User: The target is an RNA-binding protein, or possibly one domain of it, from a Flavobacteriaceae bacterium: MSKRKFDIQKLSEVITEFSNQKQINPGLYNVRISEIWKNTMGKNILAYTEKVSLKKDKLYVKIKSSALKEELRFGESKITKLLNENIGSNSIKQIVFY
My starting antibody Fv is: VH: DVQLQESGPSLVKPSQTLSLTCSVTGDSFSRLFWSWIRKFPGNRLEYMGYVILSGNTFYNPSLKSRISITRDTSKNQYYLDLNSVTTEDTATYYCANTGLGYWGQGTLVTVSA VL: DIVLTQSPATLSVTPGNSVSLSCRASQSVGKNLHWYQQKSHESPRLLIKYASELQSGIPSRFSGSGSGTDFTLSINSVETEDFGMYFCQQRKSEPYTFGGGTKLEIK

The predicted pose of the binder on its target:
């Protein structure tokens, strides 16, 4: 059992806890969605990410590179699927890059 | 400005593996989607697949696991391997970041005995 | 796979006239429909994104409209530099697909 398995278990616990917190504690919900973004998109995309917040079923992501923002818009359906897989539900219906 | 350039053989024999390299220059090393697209004789375009920066891939099912797209971030390159080619794989191959409208010049690969 | 059917296959036009090119999807793609131009011996060039958004650097004589399954690329006052192939692409559902193209040619 390696460091990699421990990291996978911690990610799974984060996703489960995220789903449970959605209805009860909105402030923590937004902190948790930021962690899902980090884990899904990786370090290089995170470096250009200024803000992540989920309002109802729309994810708002502020990206400080206009070039990356346009690329992310083109990949919205794939990104939405990846994020929802890591959340464990279909919580996100749309992503708005600004 | 970002520039993409395909490189690799222009002639490949049937049953061999077609291997192409896309070299990316400029200031876009943090791009998300790295795509391969091909244009057949007769002007039909096919989206072959992509690799994203995190390592996730998508491959067009029409290529039936013959395709592999990989990336070497230290070289600013990404690669196409297409196994077991036939003459029907003769096409112009483009590497692209289609969301930004960046395309390589394209390279014609002929599959012929 | 989502099939995109472009019509007409060939469109002959005198420079100065206006034209419309059609793209029809086999199922709804919302506004996730994009238009490319490809001239001989060149790579494709993105013209219109998300059905109606003009790409930076593209002349304003190009415009796009539609949503769902029916889309139109319009060129007001065609110039000689506009002749070539035009492709629509959907990015709603993988695999992303292209239409068969419309060739815009002189007269």
């Amino acid at each position: 059992m390696s460091k990699r398995k421990f990291d996978i278990q911690k990610l799974s616990e984060v996703i489960t806890e995220f789903s449970n917190q959605k209805q009860i504690n909105p402030g923590l919900y937004n902190v948790r969605i930021s962690e899902i973004w980090k884990n899904t998109m990786g370090k290089n995309i995170l470096a250009y990410t200024e803000k992540v917040s989920l309002k109802k079923d729309k994810l708002y992501v502020k990206i400080k590179s206009s070039a990356l923002k346009e690329e992310l818009r083109f990949g919205e359906s794939k990104i939405t699927k990846l994020l929802n897989e890591n959340i464990g539900s279909n919580s996100i219906k749309q992503i708005v890059f600004y | 400005d970002v520039q993409l350039q395909e490189s690799g053989p222009s002639l490949v024999k049937p049953s061999q593996t077609l291997s192409l390299t896309c070299s990316v220059t400029g200031d876009s090393f943090s791009r998300l989607f790295w795509s391969w697209i091909r244009k057949f004789p007769g002007n039909r375009l096919e989206y072959m697949g992509y690799v994203i920066l995190s390592g996730n891939t998508f491959y067009n099912p029409s290529l039936k696991s013959r395709i592999s797209i990989t990336r070497d971030t230290s070289k600013n390159q990404y690669y196409l391997d297409l196994n077991s080619v036939t003459t029907e794989d003769t096409a112009t191959y483009y590497c692209a970041n289609t969301g930004l409208g960046y395309w390589g010049q394209g390279t014609l690969v002929t599959v012929s005995a | 796979d989502i099939v995109l059917t472009q019509s007409p296959a060939t469109l002959s036009v005198t420079p100065g006239n206006s034209v419309s090119l059609s793209c029809r999807a086999s199922q709804s793609v919302g506004k996730n429909l994009h238009w490319y131009q490809q001239k001989s011996h060149e790579s494709p060039r993105l013209l219109i994104k998300y059905a109606s958004e003009l790409q930076s650097g593209i002349p304003s004589r190009f415009s796009g409209s539609g949503s769902g399954t029916d889309f139109t690329l319009s060129i007001n006052s065609v110039e000689t530099e506009d002749f070539g192939m035009y492709f629509c692409q959907q990015r709603k559902s993988e695999p992303y697909t292209f239409g068969g193209g419309t060739k815009l040619e002189i007269k």
What does the site look like?

Advisor: It is mostly helical, covering target residues around Met41 to Tyr48 and Ser65 to Lys78. Numbering is sequential along each chain, without an antibody scheme. Initially, heavy-chain Leu32, Phe33 and Asn97 meet target Glu71, while the light chain gathers around target Glu70, Arg73 and Phe74. Every structure and binding effect here is computed by a prediction model, not measured.

User: What does heavy-chain T98F do?

Advisor: Computed binding is essentially unchanged, so the starting design remains the current lead. Thr98 in CDR-H3 only grazes target Phe74, whereas Phe98 packs against Glu71, Phe74 and Gly75 and forms a backbone hydrogen bond to Glu71. However, the binder shifts, and heavy-chain Leu32 loses its Glu71 bond and its packing on Met41 and Leu72. Gains and losses may cancel.

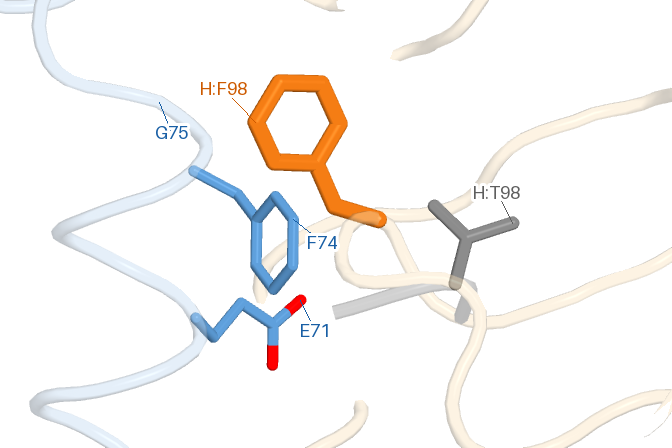
Heavy-chain T98F near target Glu71, Phe74 and Gly75, with the old binder overlaid on the new pose (old side chain gray, new orange, target blue). These views use one predicted model apiece and draw its polar contacts as dashes; some don't hold up in repeat predictions, and the text doesn't count them.

User: And heavy-chain S54E/T98F with light-chain R91Q?

Advisor: This candidate outperforms in silico and becomes the current lead. Phe98 covers target Phe74 and Gly75, Glu54 in CDR-H2 brushes Met41 and Gly42, and light-chain Gln91 touches Phe74 less than arginine does. The pose moves, bringing heavy-chain Leu53 onto Met41. Since T98F alone is neutral, one or both of the other mutations probably contribute.

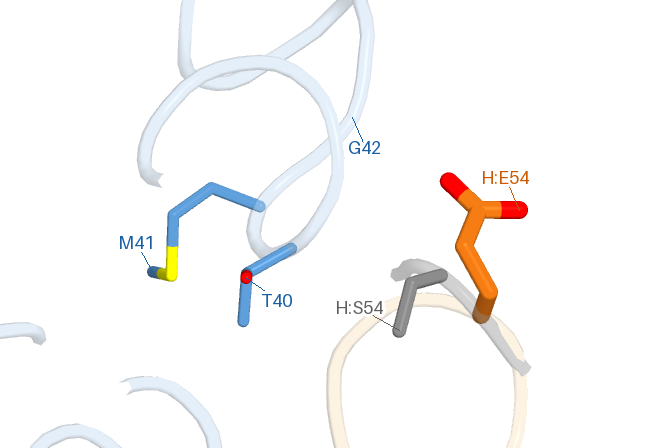
Heavy-chain S54E beside target Thr40, Met41 and Gly42.

User: How about heavy-chain Y50R with light-chain E94Q?

Advisor: Computed binding drops sharply. Both original residues lie at the edge of target Lys78, and the candidate cannot be placed reliably. Adding a positive charge and removing a negative one beside a lysine could be unfavorable, though the two effects cannot be separated.

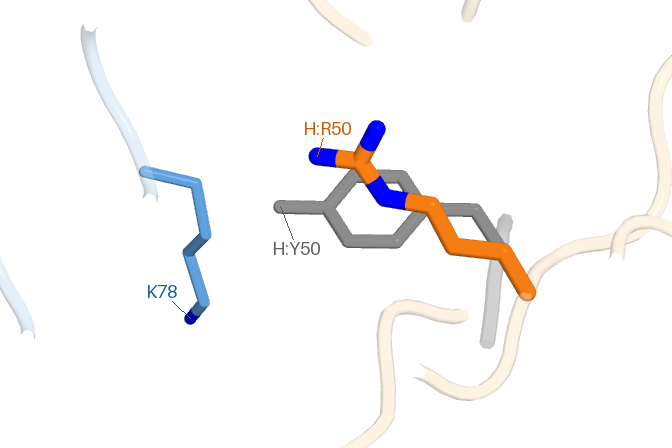
Heavy-chain Y50R near target Lys78.

User: What happens with heavy-chain S30N and light-chain Y50F?

Advisor: The pair is expected to enhance affinity, and both mutations join the current lead. Asn30 in CDR-H1 just reaches target Glu71, where serine has no stable contact. Phe50 in CDR-L2 gives up tyrosine's hydrogen bonding to the backbone of Arg73 and Phe74 but still packs on both. The hydroxyl therefore looks dispensable, although either mutation could supply the gain.

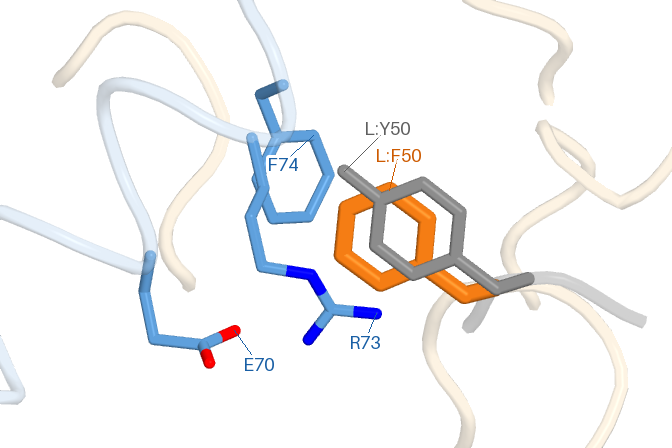
Light-chain Y50F with target Glu70, Arg73 and Phe74.

User: What about heavy-chain F98L/L100F with light-chain K92R?

Advisor: It underperforms the current lead in silico. Leu98 merely skims the target's Phe74 and Gly75, where the ring packs well. Position 100 makes no lasting contact either way, and Arg92 keeps lysine's backbone bond to Ser77. Heavy-chain Phe33 and Asn97 also stop packing on Glu71. Losing the flat ring at 98 is a plausible cause, despite some new contacts nearby.

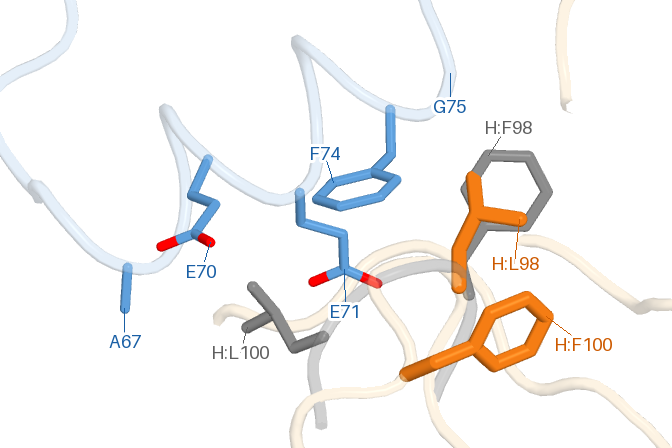
Heavy-chain F98L/L100F near target Ala67, Glu70, Glu71, Phe74 and Gly75.

User: How does heavy-chain F29I fare with light-chain F50D/E94Q?

Advisor: Predicted affinity falls steeply, and no dependable pose emerges. In the current lead, heavy-chain Phe29 rests on target Ala67 and Leu68, light-chain Phe50 on Arg73 and Phe74, and Glu94 lies near Lys78. Removing both rings probably costs packing, and aspartate would sit close to the target's acidic Glu70.

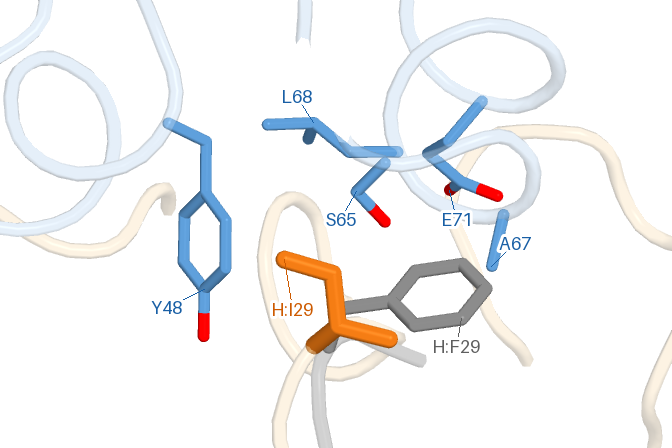
Heavy-chain F29I near target Tyr48, Ala67, Leu68 and Glu71.

User: And heavy-chain E54L with light-chain Q91M?

Advisor: Computed binding goes down. Leu54 adds target Met41 to glutamate's contact with Gly42, Met91 packs on Phe74 just as glutamine does, and the pose shifts. These contacts do not explain the decline, though the target's Gly42 loop and neighboring Asn44 may suit a polar partner.

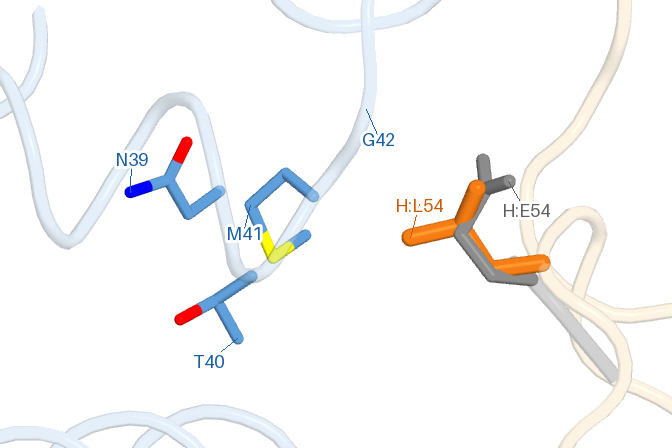
Heavy-chain E54L beside target Asn39, Thr40, Met41 and Gly42.

User: What is the effect of heavy-chain L32P/G99D?

Advisor: It is expected to reduce affinity greatly. Pro32 keeps leucine's contact with target Ile45, and Asp99 packs on Phe74, which glycine only brushes. But heavy-chain Asn97 loses both its hydrogen bond and its packing with Glu71. Aspartate may repel that glutamate, and either mutation could distort its loop, since proline restricts the backbone and glycine allows unusual turns.

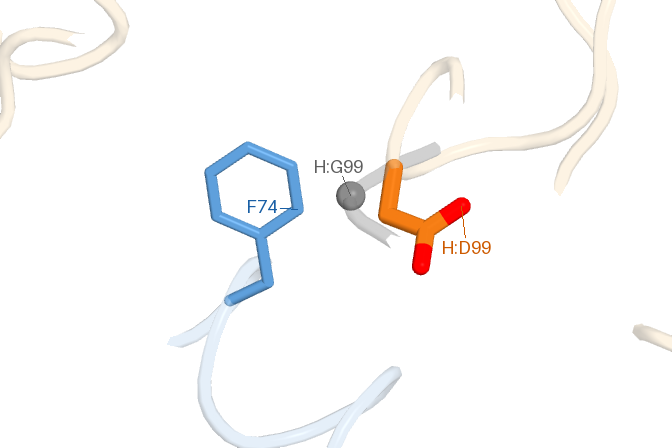
Heavy-chain G99D next to target Phe74.

User: What about heavy-chain L100F with light-chain E94W?

Advisor: This candidate underperforms in silico. Phe100 reaches target Ala67 and Glu71, while leucine holds no stable contact. Trp94, in CDR-L3, loses glutamate's light touch on Lys78, although heavy-chain Phe58 now packs there. Removing the acid near that lysine may outweigh the added packing.

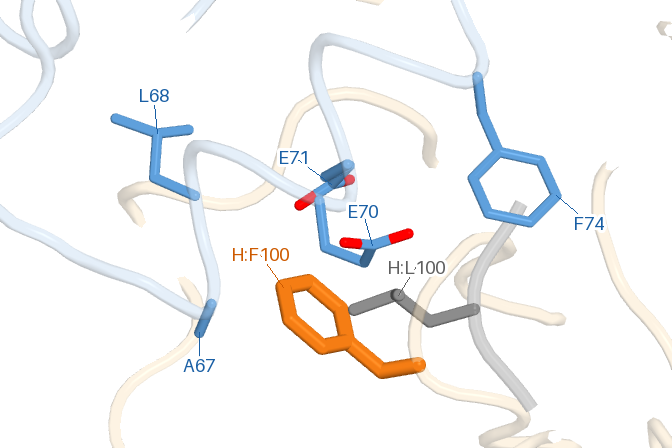
Heavy-chain L100F near target Ala67, Leu68, Glu70, Glu71 and Phe74.

User: And heavy-chain L32H/F33R with light-chain H34F?

Advisor: Computed binding plunges, leaving no trustworthy pose. In the current lead, Leu32 packs on target Ile45, Phe33 on Ile45, Leu68, Glu71 and Leu72, and light-chain His34 on Phe74. Putting polar and charged groups against the largely hydrophobic Ile45 patch is a likely problem, but H34F may contribute.

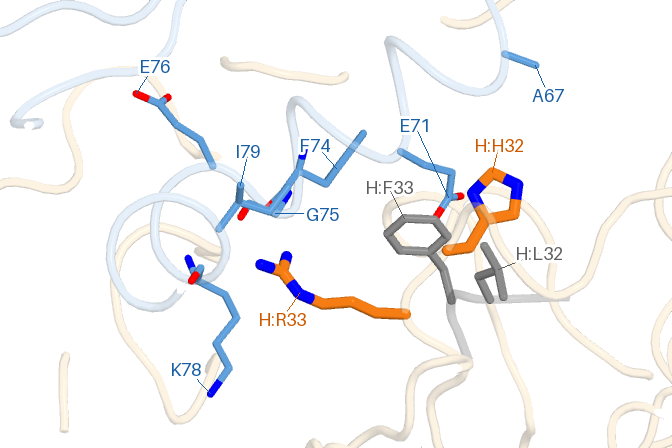
Heavy-chain L32H/F33R, overlaid on the earlier pose, near target Glu71, Phe74, Gly75 and Ile79.

User: What does heavy-chain F98T do with light-chain F50Y?

Advisor: Restoring these starting residues is expected to reduce affinity substantially. Thr98 retains target Phe74 but loses Gly75. Tyr50 regains its hydrogen bonding to the target backbone but stops packing on Phe74. The binder shifts, and heavy-chain Phe33 leaves Leu72 while Glu54 leaves Gly42. The extra hydrogen bonding apparently cannot make up for the lost packing.

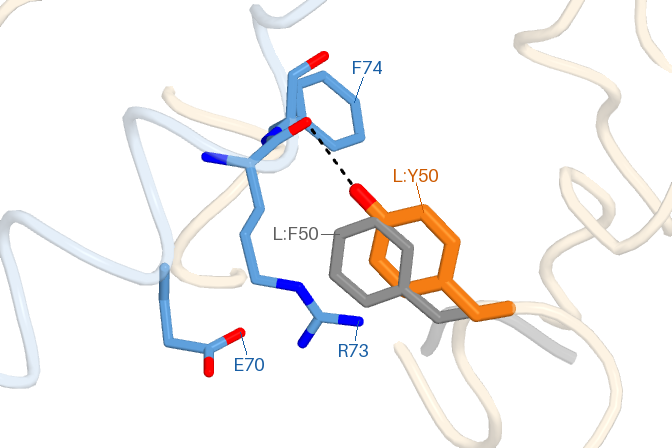
Light-chain F50Y with target Glu70, Arg73 and Phe74.

User: How about heavy-chain L100G with light-chain Q91M/K92E?

Advisor: It performs about the same in silico, so the current lead stays. Neither residue at 100 has a steady contact, Met91 preserves packing on target Phe74, and Glu92 only grazes Ser77, losing the backbone bond. These positions seem tolerant, unless opposing effects cancel.

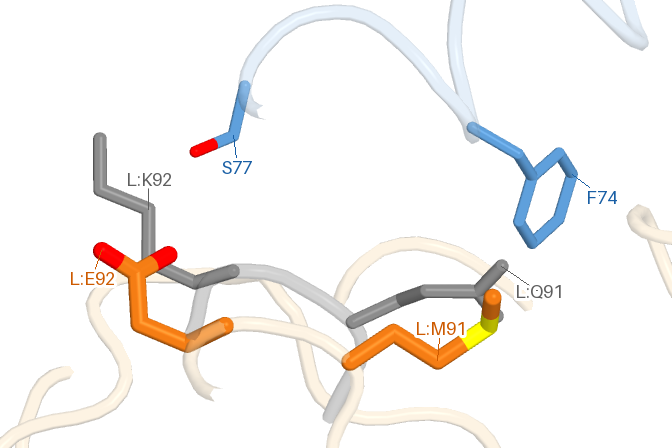
Light-chain Q91M/K92E near target Phe74 and Ser77.

User: And heavy-chain G101A?

Advisor: Predicted affinity holds level, and the mutation is not kept. This CDR-H3 position has no stable target contact before or after, so the added methyl group probably has little to act on.

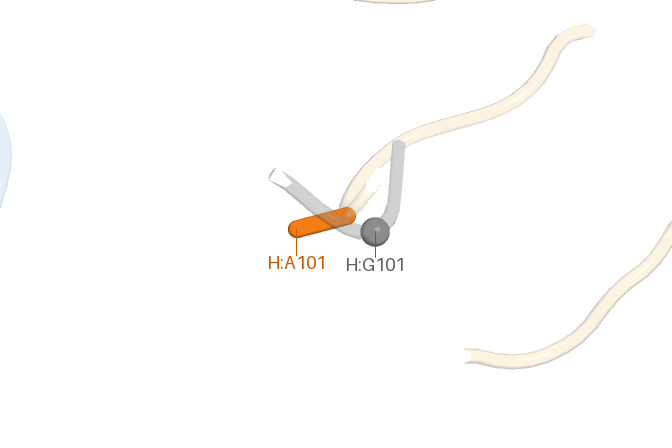
Heavy-chain G101A, with no target residue close enough to draw.

User: What happens with heavy-chain I52T?

Advisor: Computed binding goes up, making this the current lead. Ile52 in CDR-H2 brushes target Lys78, while threonine makes no steady contact. The pose adjusts: heavy-chain Arg31 gains Tyr48, Leu32 trades Ile45 for Ala67 and Glu71, and Phe33 stops packing on Glu71. The benefit seems indirect, coming from how the neighboring CDR-H1 loop sits.

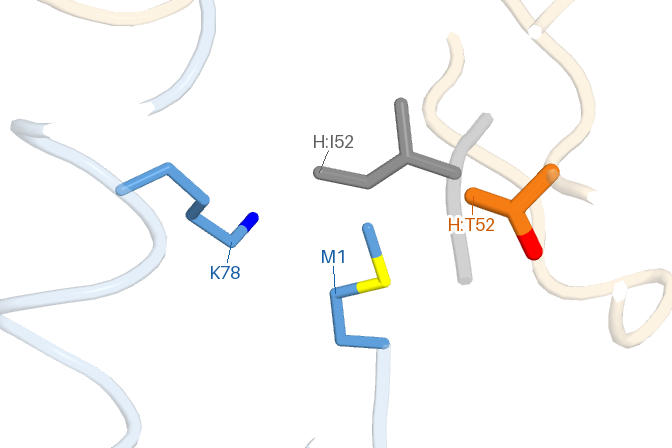
Heavy-chain I52T with target Met1 and Lys78.

User: What about heavy-chain Y50Q/F98L?

Advisor: This candidate underperforms badly in silico. Gln50 grazes target Lys78 as tyrosine does. Leu98, however, loses phenylalanine's backbone bond to Glu71 and its packing on Glu71, Phe74 and Gly75, keeping only a faint touch on Phe74. The pose shifts, pulling Arg31 off Tyr48. This again suggests a role for the ring at 98, though Y50Q may share the cost.

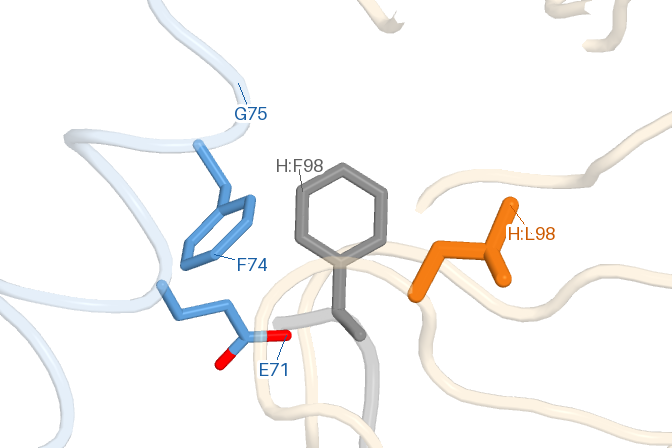
Heavy-chain F98L near target Glu71, Phe74 and Gly75.

User: And heavy-chain T52A?

Advisor: It is expected to reduce affinity markedly. Neither residue steadily contacts the target, yet the pose changes: heavy-chain Arg31 loses Tyr48, and Leu32 returns from Ala67 and Glu71 to Ile45. Shrinking the side chain is evidently not enough. Threonine's intermediate size, branching or hydroxyl may help position the loops.

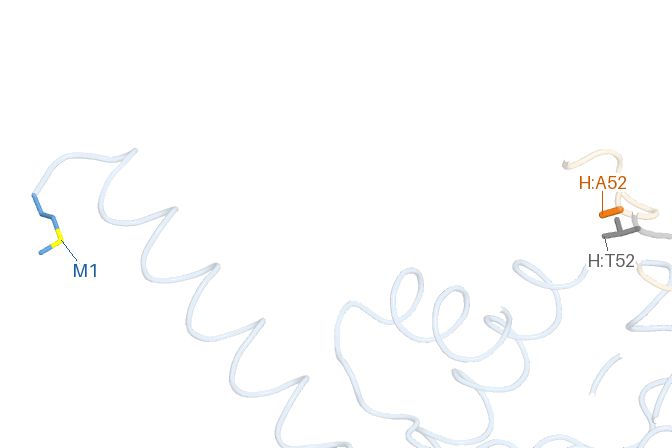
Heavy-chain T52A with target Met1.

User: Which design comes out best overall?

Advisor: It carries heavy-chain S30N/I52T/S54E/T98F and light-chain Y50F/R91Q. Its predicted binding is far better than the start's, with a confidently modelled interface.
Its sequence is: VH: DVQLQESGPSLVKPSQTLSLTCSVTGDSFNRLFWSWIRKFPGNRLEYMGYVTLEGNTFYNPSLKSRISITRDTSKNQYYLDLNSVTTEDTATYYCANFGLGYWGQGTLVTVSA VL: DIVLTQSPATLSVTPGNSVSLSCRASQSVGKNLHWYQQKSHESPRLLIKFASELQSGIPSRFSGSGSGTDFTLSINSVETEDFGMYFCQQQKSEPYTFGGGTKLEIK

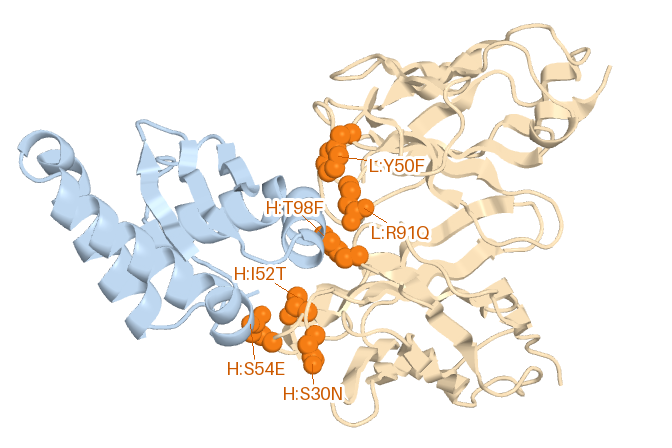
The final complex, with the target pale blue, the binder pale orange and side chains that differ from the start as orange spheres.

User: What does this target want from a binder?

Advisor: The predictions favor a grip centered on target Glu71 and Phe74. Glu71 takes hydrogen bonds from heavy-chain Asn97 and from backbone contacts with Phe33, Phe98 and Gly99. Phe74 is surrounded by rings from heavy-chain Phe98 and light-chain His34 and Phe50. Hydrophobic heavy-chain Leu32 and Phe33 cover Ala67, Ile45 and Leu72.

Around that core, the favored design matches charges, pairing light-chain Lys49 with target Glu70, Glu53 with Arg73, and Glu94 with Lys78. Heavy-chain Glu54 hydrogen bonds to the backbone of Asn44. Threonine is preferred at heavy-chain 52 over isoleucine or alanine, apparently for positioning.

The predictions argue against losing the rings at heavy-chain 98 or light-chain 50, putting polar residues at heavy-chain 32 and 33, placing an acid at heavy-chain 99, or removing light-chain Glu94. These cautions come from combined mutations, so they are less certain than the preference at 52.